Client: My target is a DUF7668 domain-containing protein from Eubacteriales, possibly just one domain of it. What is the site like?

Consultant: It consists mostly of strands, with an exposed edge, hydrophobic side chains beside it and charged residues around the rim. Every structure and outcome here comes from computing how well the two chains fit together, not from measurement.

Client: The target sequence is: MGFTKPIEQYLFCNLLTKIHVFMYIKDIIRGENKMEELLFNLSFDIVKCIQEERYDDLEMQGCLKKTSKEYLKNVLDDYGGVLDIVQKEEYLKSFQYIKINNQDIFKTYLDLMIDGERSDLTIICEIETDDCGNVKIAIEDLHVL

The starting minibinder is: MRVLEAESPLGYNYDTYIFDDGRVEVYALADGREYVYYLRVREDQSEREELRRMFRALDYALQ

The predicted pose of the binder on its target:
Amino acid sequence: MGFTKPIEQYLFCNLLTKIHVFMYIKDIIRGENKMEELLFNLSFDIVKCIQEERYDDLEMQGCLKKTSKEYLKNVLDDYGGVLDIVQKEEYLKSFQYIKINNQDIFKTYLDLMIDGERSDLTIICEIETDDCGNVKIAIEDLHVL
Amino acid sequence: MRVLEAESPLGYNYDTYIFDDGRVEVYALADGREYVYYLRVREDQSEREELRRMFRALDYALQ
């Protein structure tokens, strides 16, 4: 238990970069990828809703508070091709996320599969978590990166 | 685990950690804030291309 070692815990915190990498390796050995998995699943569900044209569901969940159905449809129409969600594992290959300012706020990046191929059209989501375990996701942008 | 320094197209200094299972963590300081970027490079992917896309996404986030 790491909380009973004040001096070691203090030194551990002051060596954040190196200690963080060590703790990350320890989590990999234990198979704890739960944050990445949660963020990916939330982001993929957004793409699935878009492909299935369930924009009413997205609006009801607050996922469109930073954008609009019309904007998203226009970007997709201008890009062309057919959005594909058949192989979830192919989406995982492009998944990236950023943790911002030691806050419980994340940005996720997921490249859309268009006509069966990974595209440079990227959906960017903002995910907020709270201490109670509540999770909120909103689409921030759909943009060529 | 490999460790390298990388510069973004915008000139930010990125400390990059690449793990044996393909996970990548990038630490960036911009305007006094720390950003930690996470990516996994798969065996059938080009590490160089995925890192380039990661840095573009991070630069986008820092604008």

How do they meet?

Consultant: The binder's fourth strand pairs with that edge, and its helix lies against the neighboring surface. Each step makes one mutation in the template, meaning the best design so far.

Client: The first step is E to R at position 34, in the fourth strand, where the backbone hydrogen-bonds to that of target N101. What happens?

Consultant: It ranks worse, so the template stays. The prediction gives no reliable arrangement of the complex, leaving no contacts to interpret. The charge reversal may be responsible.

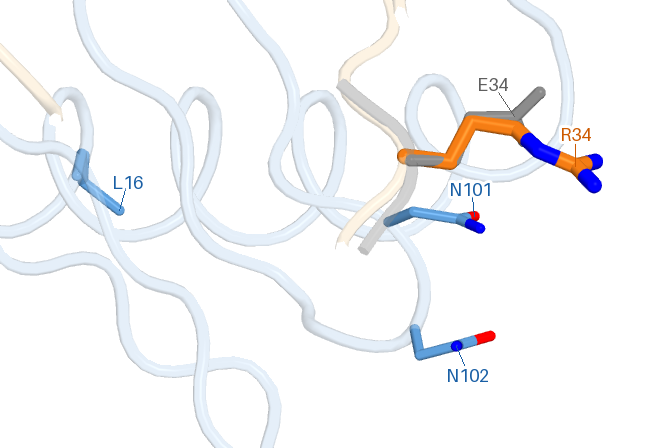
E to R at position 34 near target L16, N101 and N102, with the old side chain gray, the new one orange and target residues blue. The close-ups each come from a single predicted structure, whose polar contacts are dashed; some don't hold up in repeat predictions, and the text doesn't count them.

Client: What about R to Y at position 42, a loop residue resting against target L92?

Consultant: That is expected to be a stronger binder and becomes the template. Y42 lies against target K93, while binder Q45 stops packing there. The ring probably offers a good surface for the lysine's hydrocarbon stem.

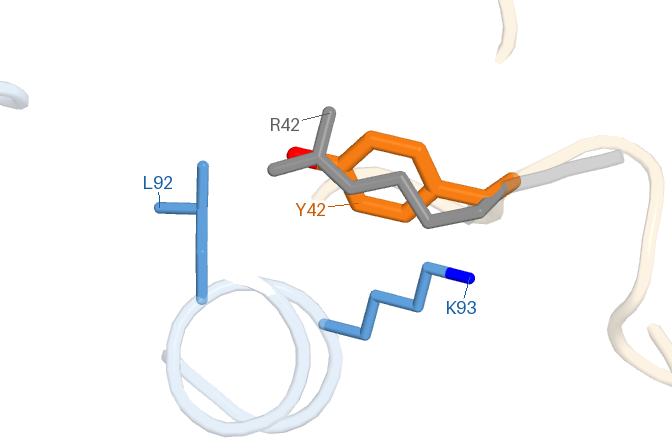
R to Y at position 42, with target L92 and K93.

Client: And V to A at position 36, whose backbone pairs with target K99?

Consultant: The ranking holds about level, and V36 stays. Alanine makes the same backbone hydrogen bond, which suggests that valine's branches add little.

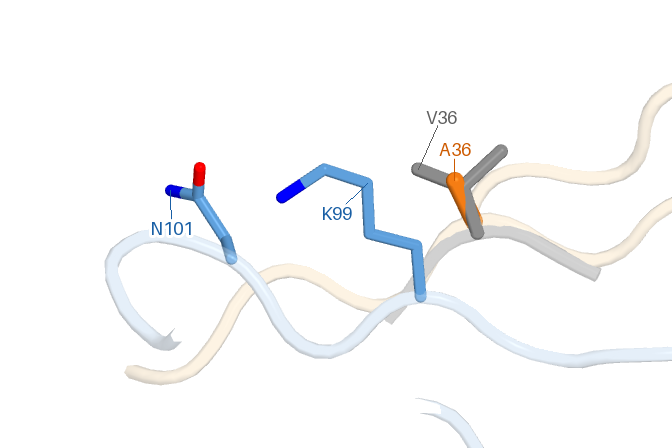
V to A at position 36, with target K99 and N101.

Client: In the helix, A57 touches target Y109 and hydrogen-bonds to it through the backbone. How does A to S at position 57 fare?

Consultant: About the same, so it is not carried forward. Serine still touches Y109, but its hydrogen bond goes to target Q96, apparently an even trade.

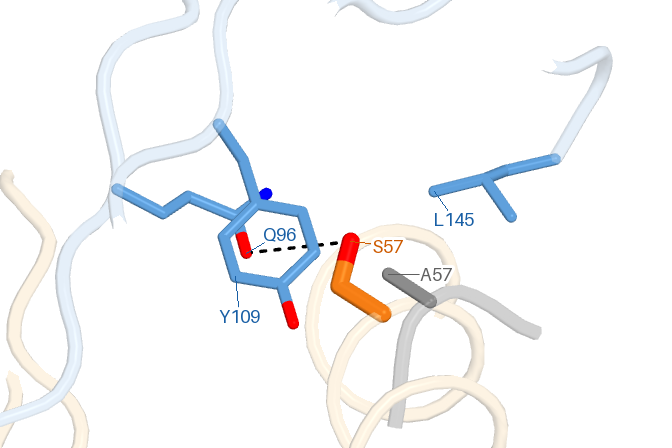
A to S at position 57, with target Q96, Y109 and L145.

Client: Next is L to G at position 39, where the fourth strand's leucine leans on target Q96.

Consultant: It outperforms the template in silico and replaces it. Glycine hardly reaches Q96, and binder M54 loses its contact there. Binder Y37 now touches and hydrogen-bonds to Q96, while binder R53 bonds to the backbone of target S94. Removing bulk may let the neighbors settle more favorably.

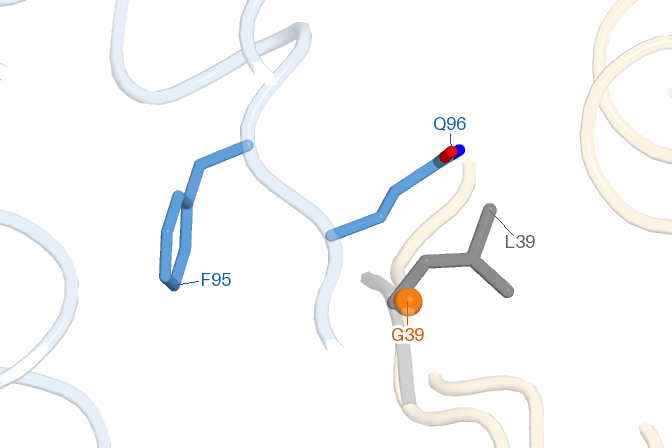
L to G at position 39, with target F95 and Q96.

Client: Then comes Y to L at position 37. That tyrosine touches target I98 as well as contacting Q96.

Consultant: This ranks far better and is the new template. Leucine keeps only the I98 contact, and binder M54 returns to Q96. A compact aliphatic side chain probably fits the isoleucine well while leaving room for the methionine. The tyrosine's hydrogen bond appears dispensable.

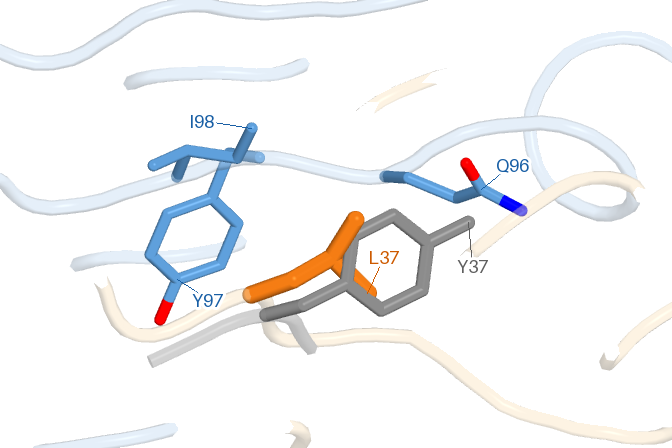
Y to L at position 37, with target Q96, Y97 and I98.

Client: What of R to K at position 56, a helix residue lying against target L145?

Consultant: Predicted binding is essentially unchanged, and R56 stays. Lysine keeps that contact, and both it and binder R53 gain hydrogen bonds to the L145 backbone. Such bonds may do little more than replace bonds to water.

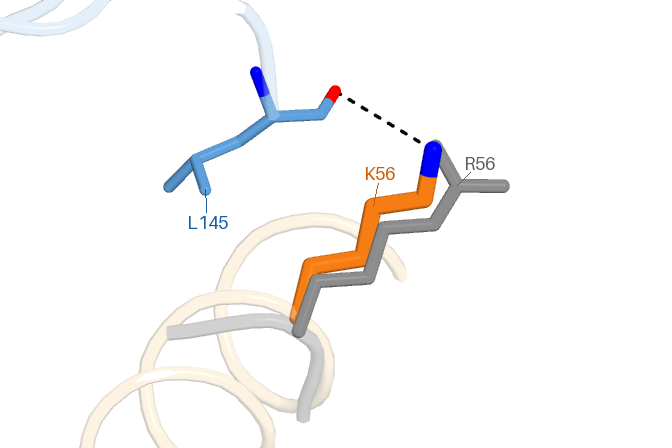
R to K at position 56, with target L145.

Client: And E to Q at position 50? This helix glutamate forms a salt bridge with target R118.

Consultant: It comes out about even, so E50 remains. Glutamine has no lasting target contact. Elsewhere, binder E34, Y42 and Q45 gain hydrogen bonds to target N101, the L92 backbone and R118, respectively. Q45 loses its bond to target K93, and binder M54 leaves target Q96. These shifts may offset the missing bridge.

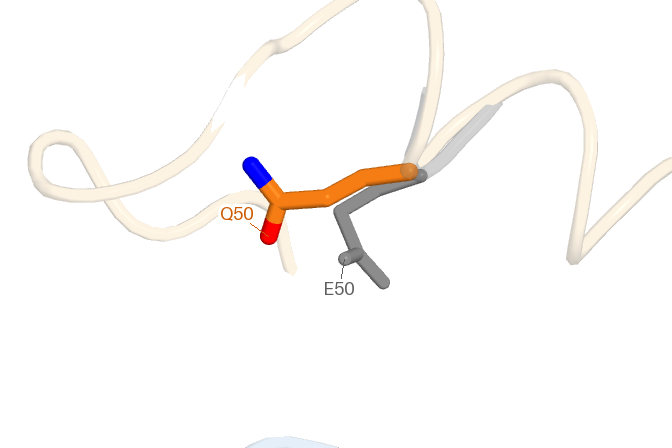
E to Q at position 50, with the old binder overlaid on the new pose and no target residue near enough to draw.

Client: How about Y to L at position 17, in the second strand, with no consistent target contact?

Consultant: It makes no appreciable difference and is not kept. Leucine does not engage the target either, presumably because the position lies outside the interface proper.

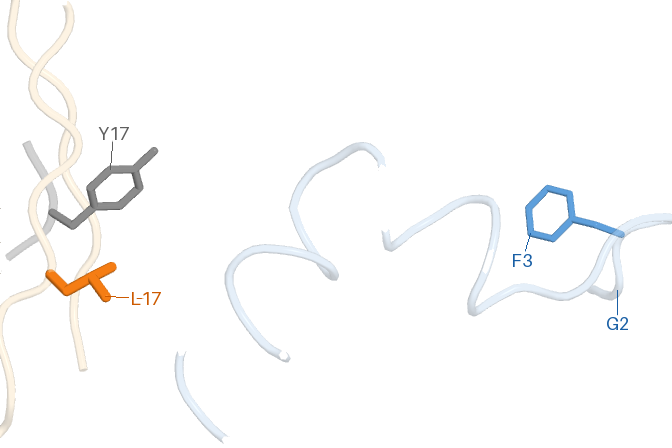
Y to L at position 17, with target G2 and F3.

Client: The helix's R53 forms a salt bridge with target D111 but sits near the like charge of target R118. What does R to K at position 53 do?

Consultant: The two rank alike, and the template keeps arginine. Lysine preserves the bridge, avoids the close approach to R118 and hydrogen-bonds to the backbone of target L145. Either positive side chain seems to serve.

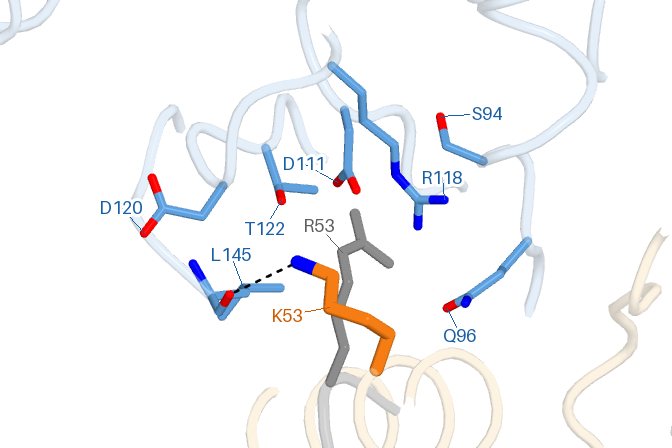
R to K at position 53, with target residues including D111, R118 and L145.

Client: Next is R to I at position 33, where the fourth strand meets target I100.

Consultant: The ranking scarcely moves, so R33 stays. Isoleucine only grazes I100, which suggests that this contact contributes little.

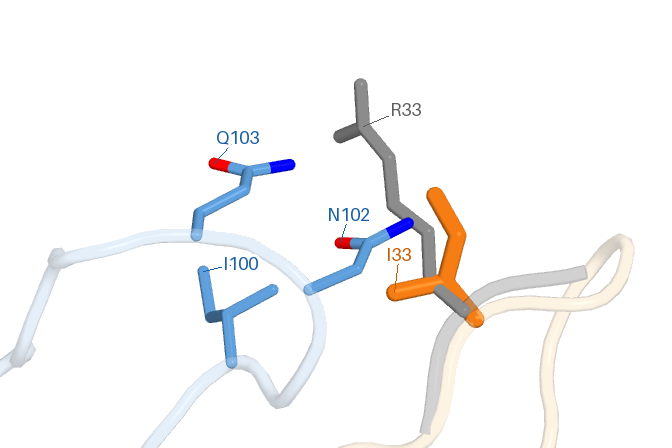
R to I at position 33, with target I100, N102 and Q103.

Client: And E to D at position 34? In this template, the glutamate rests against target N101 besides pairing with its backbone.

Consultant: It performs comparably in silico, and E34 remains. Aspartate keeps both interactions. Since arginine ranks worse in the starting design, charge or bulk may matter here, while the acid's exact length seems not to.

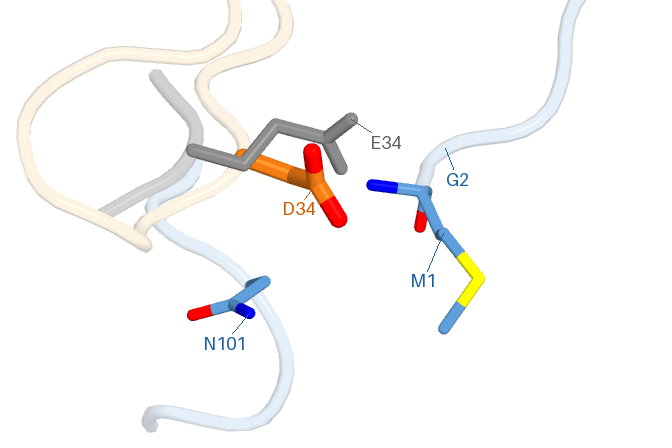
E to D at position 34, with target M1, G2 and N101.

Client: What about L to F at position 37, where leucine sits against target I98?

Consultant: That is expected to be a far weaker binder, so L37 stays. Phenylalanine touches both I98 and target Q96, and binder R33 loses contact with target I100. Tyrosine and phenylalanine both reach Q96 and both rank far below leucine, so the likely problem is the ring's size or shape rather than the hydroxyl.

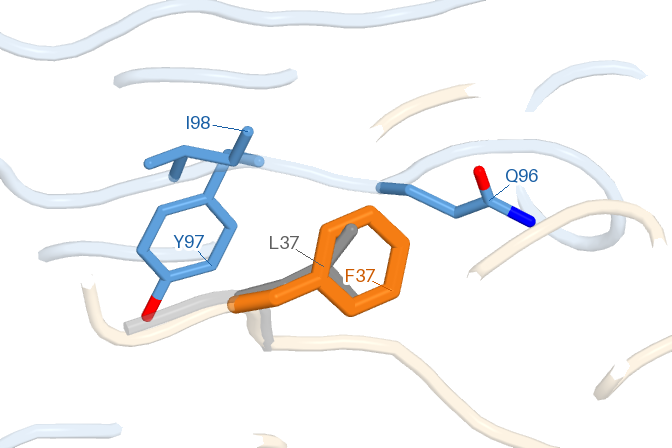
L to F at position 37, with target Q96, Y97 and I98.

Client: How does R to T at position 33 fare, given arginine's contact with target I100?

Consultant: It ranks alongside the template, which is unchanged. Threonine hardly reaches I100, so a short polar residue seems tolerated too.

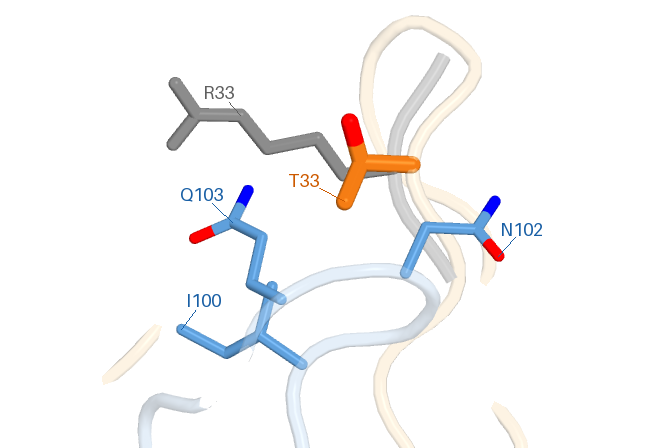
R to T at position 33, with target I100, N102 and Q103.

Client: And E to R at position 25, a third-strand residue with no regular partner on the target?

Consultant: Expected binding is similar, and E25 stays. Arginine forms a salt bridge with target E32, while binder R56 loses contact with target L145. The changes may cancel, or a peripheral bridge may be worth little.

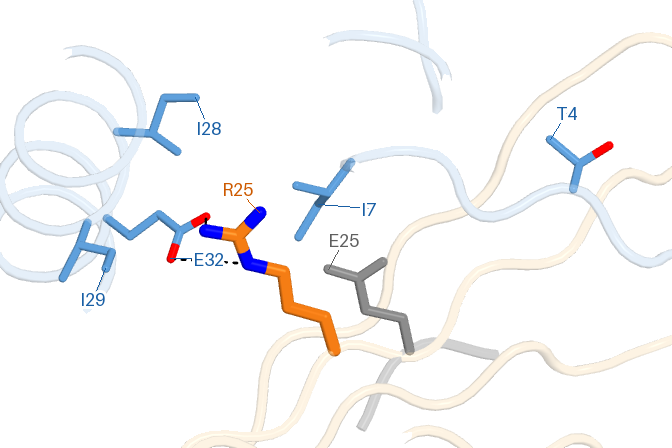
E to R at position 25, with target residues including I28, I29 and E32.

Client: What about R to M at position 33, again replacing the arginine against target I100?

Consultant: It neither outperforms nor underperforms in silico, so R33 remains. Methionine keeps the I100 contact, yet fares like the variants that nearly lose it. The position appears permissive.

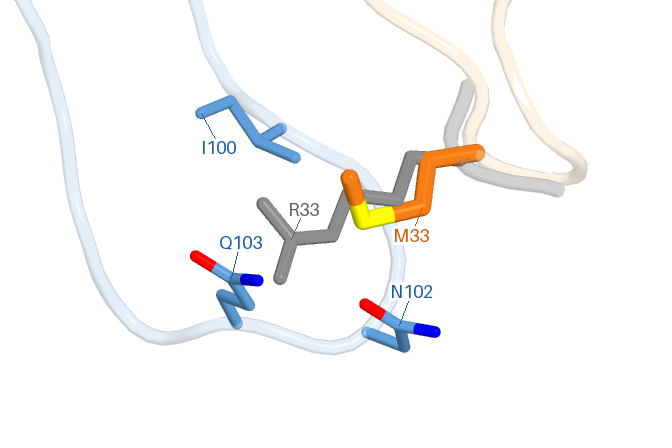
R to M at position 33, with target I100, N102 and Q103.

Client: Which design is best overall?

Consultant: The one combining R to Y at position 42, L to G at position 39 and Y to L at position 37. It ranks far better than the start, and its interface is predicted with confidence.

Its sequence is: MRVLEAESPLGYNYDTYIFDDGRVEVYALADGREYVLYGRVYEDQSEREELRRMFRALDYALQ

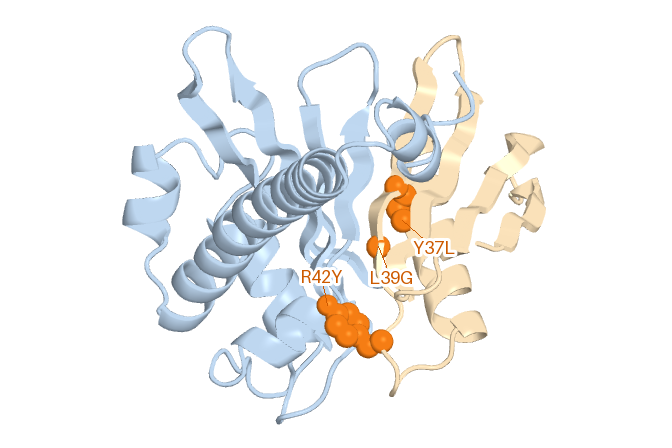
The whole final complex, with the target pale blue, the binder pale orange and side chains that differ from the start as orange spheres.

Client: So what does this target want from a binder?

Consultant: The predictions favor a strand whose positions 34, 36 and 38 pair through the backbone with target N101, K99 and Y97. Beside it, binder Y35, L37 and L58 cover target I98. The clearest preference is for leucine over an aromatic ring at 37. Glycine is favored over leucine at 39, near target Q96, and tyrosine over arginine at 42, against target K93.

On the helix, the best design has a positive residue at 53 facing target D111, a small one at 57 against target Y109, and Y60 against target I124, D141 and H143, though no step tests that tyrosine. Positions 17, 25, 33, 36, 50 and 56 tolerate the substitutions tried.

The predictions argue against crowding Q96 from the strand, and against arginine at 34, where either acid serves. They show little reward for simply adding hydrogen bonds or salt bridges around the rim.